The target is precorrin-6A reductase from Marinilabiliales.

Target sequence: MIWIIGGTSDANKIADLLLNKGHQLLLSTTTSYGTHLAQKENIHIIQQQLNCDDMQKLISNYRIKTVIDASHPFAAEVSENAIKASNEEGTLYLRYERAPLKFDHVNYYHTYNEVIQSLKETHGNIMLTIGSKNVPLFNELSQRIVARVLPVIKSIEQCEQAGLKAHQVLAMKGLVNMDTNMALFKEYNIQHLVSKDSGEAGGLKEKVEAAQRLGIQVHLLKRPSVTYPNVFHCYPDILAQI

Starting binder sequence: MTEEELRELLRHLLGFAGDVPDPEILEINPISDDVKTAIVRVGPDRDLVLYIDDDGEVLDIEFSS

The two are predicted to dock like this:
């Protein structure tokens, strides 16, 4: 039996491909997304949060021979637990994820402190598109900052805490197209963009491309890192392991 | 941000902007300490899964097939 750790569209597609090859599957998810597969034969669906002990029991009880981890990269704890449980049970662990977006001429960082230290050596206005929680960390640069945050009181208060004046706070929705990003960068005379290294559909591409068309320096905070033993970025490659 | 505040914000982001005429928020679930999923119905048999941080930033979107 093959266990797919799901909650993504890729997990559902991998499940379909394996079912068409005649495999017996267990699919786990924490949401209702992908549970429509329960109508197919040879698949059992578990909708539940699983800790490492739960995962070990599941491997043993279902006699799982292979774990395919196709969970979203932001579910880092799920993946870490699955790696540990598979290792403890002596079960083959395979990771599927889409290849991360790669941008040329972008600066990558592991921490906001690294971003801040780098920006101290530069000039010009900085747009933060990192939400409001970490805006106070940029206090030393507050005179250069425009913070784009959600239009909620808590977000505005956190920007004030960082020393920002009212005209430095751009309270609006986060998902905007390239033309809107470019217009905002021009209006505020932006030379630096700080953003999280989010997924392709999270609006990151629109921000980065708009910035680069205007010659703006881009600074990306990397998403959390998990060390995966066996990573695959396309369906044929991971299916060849089974 | 409370779940109720997040629900209201998602309705404004999806409905007020005119992109989704009748959005329905089906579920909100944590996937980590600082990221949640929100499942939103945007039409007949069409659901989105939004990945949203504590600040309400949309980090990623999954579409139903």

All structures and effects described here come from computation, and none is measured experimentally.

## Step 1: Position 1

The first replacement changes the binder's methionine 1 to glutamate, and computed binding stays about level. Met1, at the tip of the chain, only grazes the target's Leu150, and Glu1 finds no lasting partner. Contacts shift elsewhere without apparent consequence. The starting design remains the parent, the best design so far, on which the next step builds.

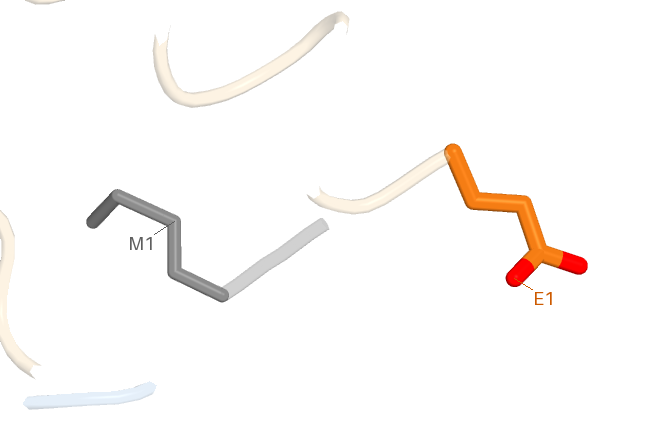
Methionine 1 to glutamate, with the old binder laid onto the new pose, the old side chain gray and the new one orange; target residues, blue in close-ups, are too distant to appear here. Each close-up shows one of several predicted models, with close polar atoms joined by dashes; a bond that most other predictions lack is treated as absent in the text.

## Step 2: Position 60

Changing aspartate 60 to phenylalanine, in the binder's fourth strand, sends computed binding down. Asp60 rests against the target's His72 and hydrogen bonds both to it and to the backbone of Ala201. With Phe60 the binder cannot be placed reliably, so its new contacts are unknown, although a phenyl ring could not supply those bonds. Aspartate stays.

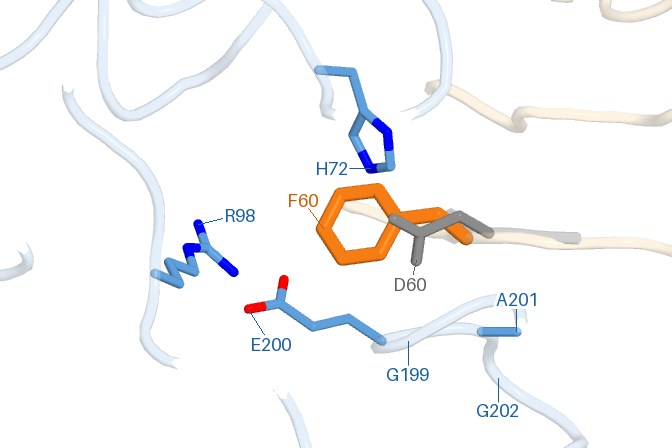
Aspartate 60 to phenylalanine, with target His72, Arg98 and Gly199 to Gly202.

## Step 3: Position 59

Next door, the binder goes from leucine 59 to methionine, and computed binding goes up. Both residues lie against the target's Phe74 and Ser198 and share a backbone hydrogen bond with its Gly199. The unbranched, flexible methionine may fit this surface more easily. Among other shifts, binder Asp34 gains a salt bridge to target Arg223, which could contribute. Met59 joins the parent.

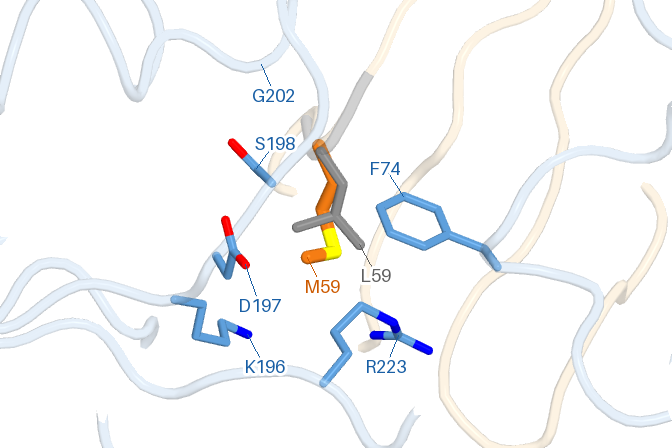
Leucine 59 to methionine, near target Phe74, Lys196, Ser198 and Arg223.

## Step 4: Position 61

On the same binder strand, the replacement of isoleucine 61 to methionine takes computed binding up. Old and new side chains both touch the target's Ala201, and nothing changes elsewhere, so the contacts do not explain the gain. Met61 is carried forward.

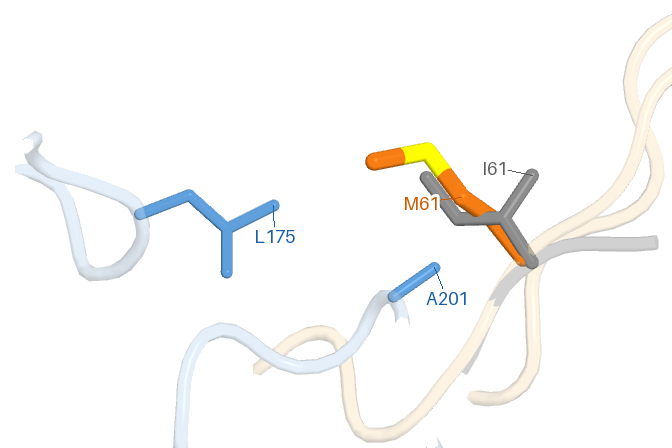
Isoleucine 61 to methionine, beside target Leu175 and Ala201.

## Step 5: Position 51

With tyrosine 51 to tryptophan, in the binder's third strand, computed binding goes up. Either residue sits against the target's His72 and Phe74, but the larger indole probably covers these rings more fully. Meanwhile, binder Met61 moves from target Ala201 to Leu175, and binder Glu62 settles against target Tyr33. The parent now carries Trp51.

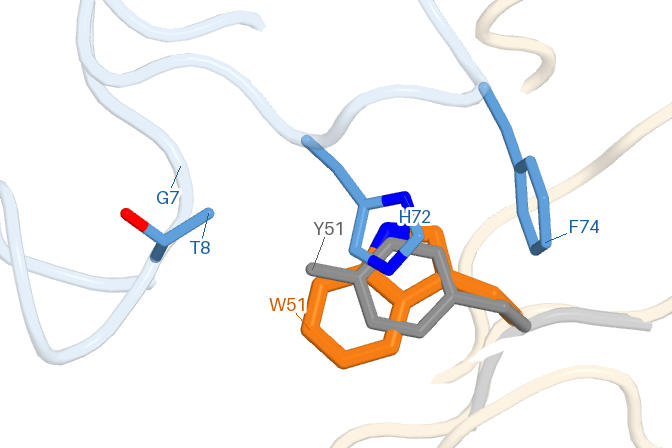
Tyrosine 51 to tryptophan, with target Gly7, Thr8, His72 and Phe74.

## Step 6: Position 51

This step takes the binder's tryptophan 51 to phenylalanine, and computed binding goes down. Phe51 still meets the target's His72 but no longer its Phe74. Binder Ile31 also leaves Phe74, and the salt bridge from binder Asp34 to target Arg223 disappears. Together with step 5, this suggests that the site favors a broad ring system. Trp51 is retained.

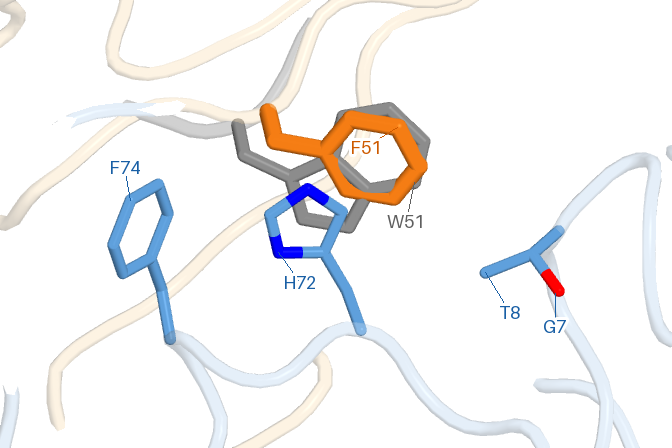
Tryptophan 51 to phenylalanine, with target Gly7, Thr8, His72 and Phe74.

## Step 7: Position 32

Serine 32 to glutamine, in the binder's first strand, leaves computed binding essentially unchanged. Ser32 hardly reaches the target, whereas the longer Gln32 lies along target Ala75 and Glu77 and hydrogen bonds to the backbone of Ala76 and Glu77. However, binder Ile31 and Trp51 lose touch with target Phe74, and binder Met59 with target Ser198. The gains and losses may cancel, and the parent keeps serine.

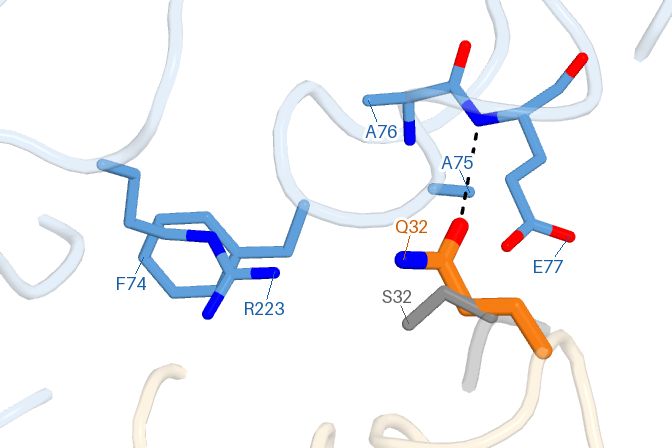
Serine 32 to glutamine, beside target Phe74 to Glu77 and Arg223.

## Step 8: Position 60

When the binder changes from aspartate 60 to asparagine, computed binding goes down. Asn60 preserves the hydrogen bond to target His72 and the contact with Gly199, but loses the close fit against His72 and the bond to the Ala201 backbone. Since the two side chains are nearly the same size, the carboxylate itself probably matters: both its oxygens accept hydrogen bonds, whereas asparagine trades one for a donor group. The parent is unchanged.

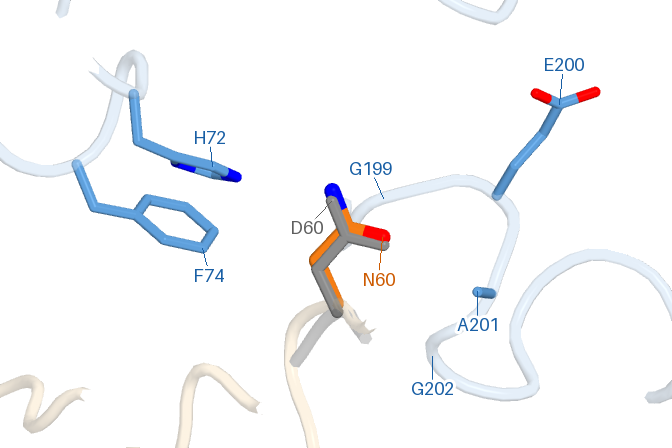
Aspartate 60 to asparagine, with target His72, Phe74, Gly199 and Ala201.

## Step 9: Position 57

Shortening glutamate 57 to aspartate, in the loop before the binder's fourth strand, brings computed binding down. The charge is the same, and both residues touch target Leu150. The losses lie elsewhere: binder Ala17, Ile31 and Asp34 part from target Lys173, Phe74 and Arg223, respectively. The shorter side chain may therefore alter how the whole binder sits. Glu57 stays.

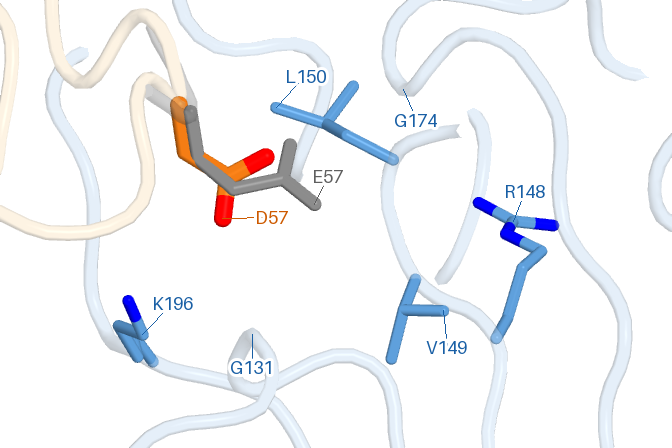
Glutamate 57 to aspartate, near target Gly131, Val149, Leu150 and Lys196.

## Step 10: Position 60

Lengthening the binder's aspartate 60 to glutamate drives computed binding far down. Glu60 keeps the charge and the contacts with target His72 and Gly199, yet misses the hydrogen bond to the Ala201 backbone. Binder Leu9 and Ala17 also lose their target contacts. Charge alone appears insufficient, and the carboxylate probably has to sit at aspartate's reach. The replacement is dropped.

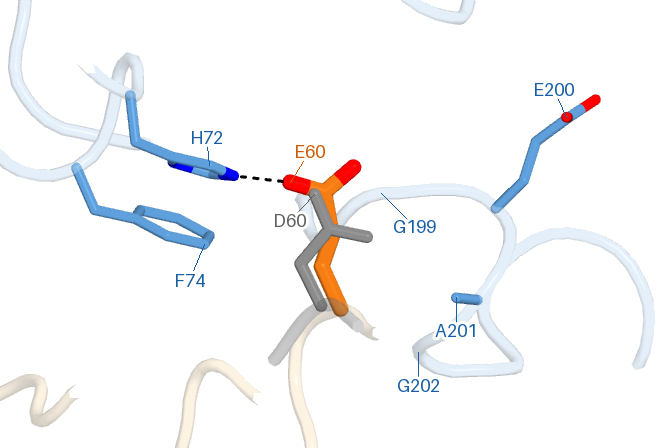
Aspartate 60 to glutamate, with target His72, Phe74 and Gly199 to Gly202.

## Step 11: Positions 27, 49 and 62

Three binder replacements come together: glutamate 27 to serine, valine 49 to tyrosine and glutamate 62 to tyrosine. Computed binding goes down sharply. In the first strand, Ser27 loses the hydrogen bonds that Glu27 makes to target Ser32. In the third, Tyr49 leaves target Tyr33 for Thr8, Ser9 and a hydrogen bond to Asn12. In the fourth, Tyr62 touches target Ser9 and Arg98 but lacks glutamate's hydrogen bonds and salt bridge.

Losing these polar links is a plausible cause, though no single replacement can be blamed. None is kept.

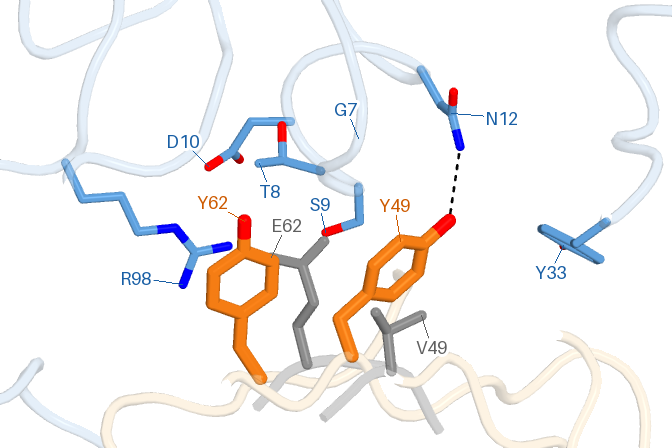
Glutamate 62 to tyrosine and valine 49 to tyrosine, with target Thr8, Ser9, Asn12, Tyr33 and Arg98.

## Step 12: Position 29

In the binder's first strand, asparagine 29 to valine moves computed binding up. Asn29 touches only target Thr31, while Val29 meets both Thr30 and Thr31, and binder Ile39 regains contact with Thr31. Valine is well suited to strands and can nestle against threonine methyl groups, either of which may help. Val29 enters the parent.

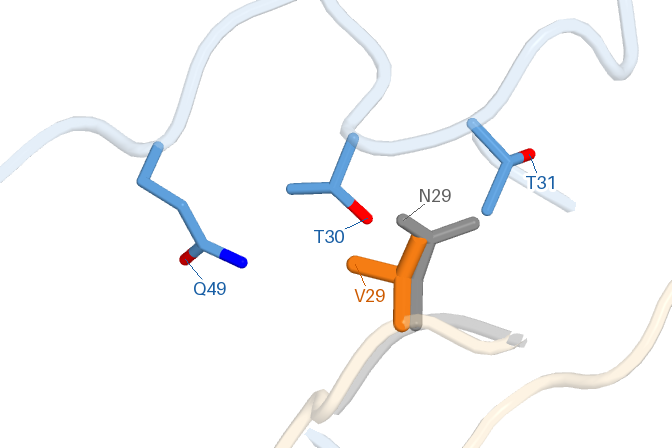
Asparagine 29 to valine, beside target Thr30, Thr31 and Gln49.

## Step 13: Position 62

After the binder replacement of glutamate 62 to leucine, computed binding goes down. Glu62 hydrogen bonds to the target's Ser9, at both side chain and backbone, and to Tyr33, while forming a salt bridge with Arg98. Leu62 retains only a nonpolar contact with Tyr33. This patch of donors and positive charge seems to call for an acid, and Glu62 remains.

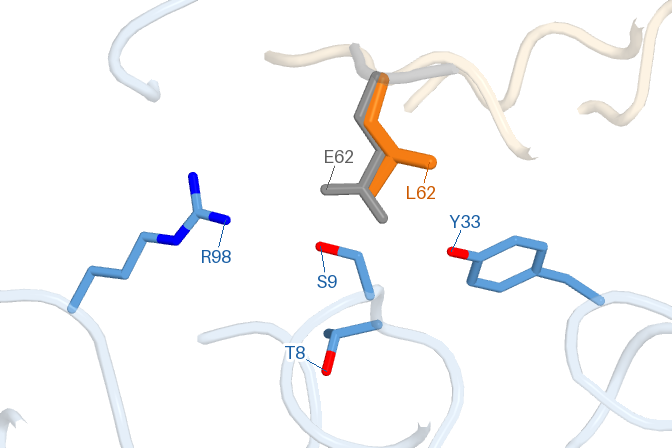
Glutamate 62 to leucine, with target Thr8, Ser9, Tyr33 and Arg98.

## Step 14: Position 60

Here the binder goes from aspartate 60 to tyrosine, and computed binding goes down by a large margin. Tyr60 merely brushes target Ser9 and Ala201, with none of aspartate's hydrogen bonds to His72 or the Ala201 backbone. Contacts rearrange as far away as the binder's helix, suggesting that the ring does not fit where aspartate sits. The parent keeps Asp60.

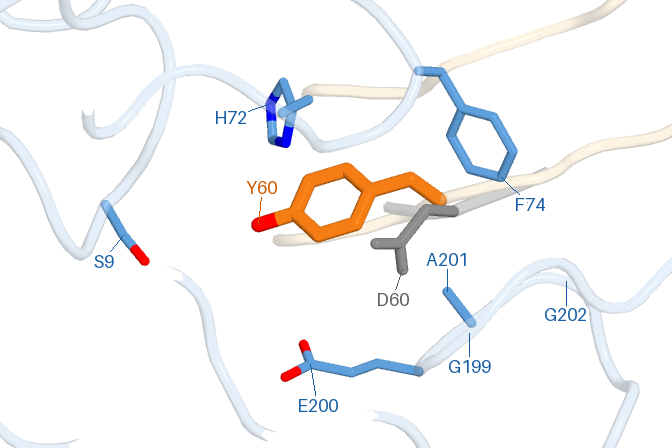
Aspartate 60 to tyrosine, near target Ser9, His72, Phe74 and Ala201.

## Step 15: Position 60

Aspartate 60 to phenylalanine, repeated on the current parent, sends computed binding steeply down. Binder Phe60 leans on target Ala201 but gives up aspartate's hydrogen bonds and its contacts with His72 and Gly199. Binder Val29, Ile31 and Thr37 lose contacts as well. Every replacement tried at position 60 lacks a demonstrable bond to the Ala201 backbone, pointing to that bond as a likely anchor. Phe60 is discarded.

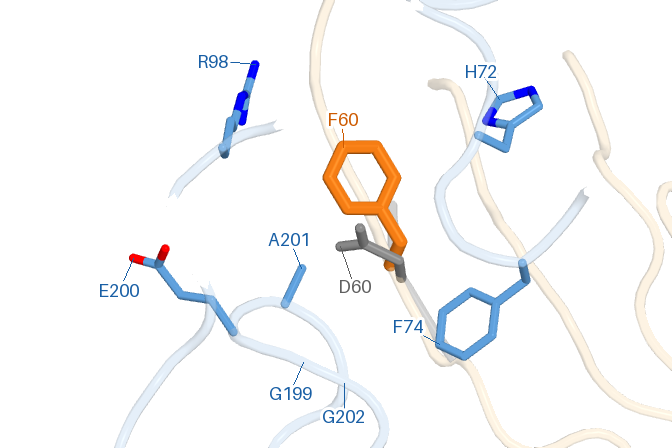
Aspartate 60 to phenylalanine, with target His72, Phe74, Arg98 and Ala201.

## Step 16: Positions 30, 32 and 37

This step combines proline 30 to methionine and serine 32 to glutamine in the binder's first strand with threonine 37 to valine in its second. Computed binding goes up. Met30 scarcely meets target Gln49, and the backbone hydrogen bond to that residue passes from binder Pro30 to Ile31, which also moves from target Phe74 to Thr30. Gln32 again bonds to the backbone of target Ala76 and Glu77, while Val37, like threonine, rests on target Thr31.

Gln32 alone makes no difference in step 7, so the gain may come from its companions, from the combination or from the newer parent. All three replacements are kept.

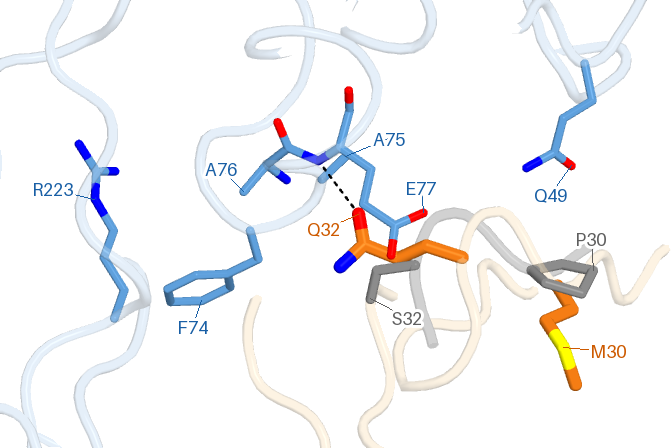
Serine 32 to glutamine and proline 30 to methionine, with target Gln49 and Phe74 to Glu77.

## Step 17: Position 51

Changing the binder's tryptophan 51 to isoleucine takes computed binding a long way down. In this parent Trp51 touches only target His72, whereas Ile51 touches both His72 and Phe74, so reaching Phe74 is evidently not enough. Elsewhere, binder Glu62 loses its salt bridge to target Arg98, and binder Asp55 its bond to the backbone of target Lys133. The broad indole may help seat the binder so that these links can form. Tryptophan stays.

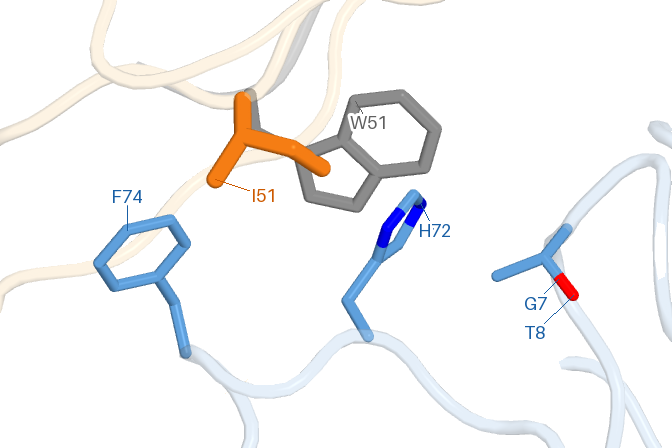
Tryptophan 51 to isoleucine, with target Gly7, Thr8, His72 and Phe74.

## Step 18: Position 9

With leucine 9 to phenylalanine, in the binder's helix, computed binding holds roughly steady. Leu9 lies against target Val152, and Phe9 against Leu150 and Pro151 instead. One nonpolar arrangement seems about as good as the other, and the parent keeps leucine.

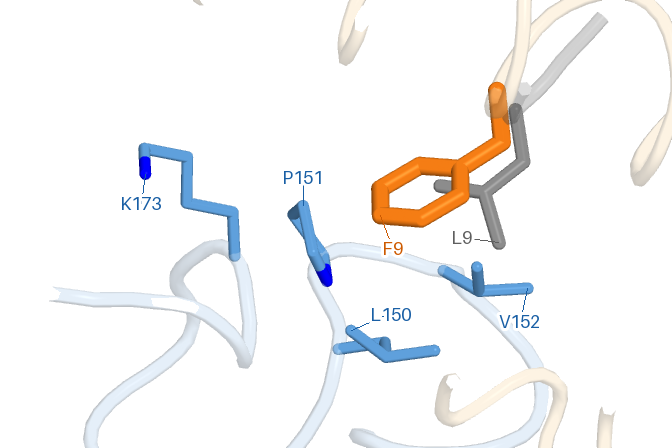
Leucine 9 to phenylalanine, near target Leu150, Pro151, Val152 and Lys173.

## The resulting design and what the target favors

The best design comes from step 16, and its computed binding is far above that of the start. Its new residues are Val29, Met30, Gln32, Val37, Trp51, Met59 and Met61.

Final binder sequence: MTEEELRELLRHLLGFAGDVPDPEILEIVMIQDDVKVAIVRVGPDRDLVLWIDDDGEVMDMEFSS

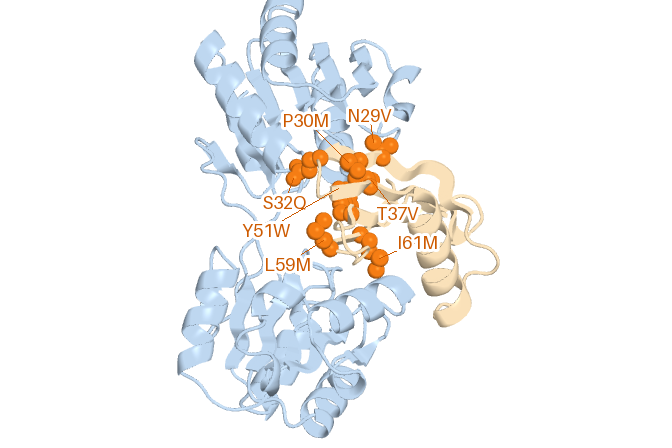
The whole final complex, with the target pale blue, the binder pale orange and the side chains that differ from the start as orange spheres.

The predictions favor a binder whose strands present precisely placed acids beside nonpolar side chains. Binder position 60 prefers aspartate, which links the target's His72 and Ala201 backbone. Position 62 prefers glutamate, facing target Ser9, Tyr33 and Arg98. Position 51 does best with tryptophan against target His72. Methionine is favored at 59 and 61, against target Phe74 and Leu175, and valine at 29, beside target Thr31. Binder Met30, Gln32 and Val37 are supported only as a group.

The modelled interface also retains binder Glu27 against target Ser32, and the binder's acidic loop, Asp53 to Asp55, against target Lys196, Lys133 and Ser132, though none of these binder residues is tested alone. Positions 1 and 9 tolerate the replacements tried.

The predictions argue against smaller side chains at binder position 51, shortening Glu57 and removing the acid at 62. Most consistently, they argue against replacing Asp60, even with relatives as close as asparagine or glutamate.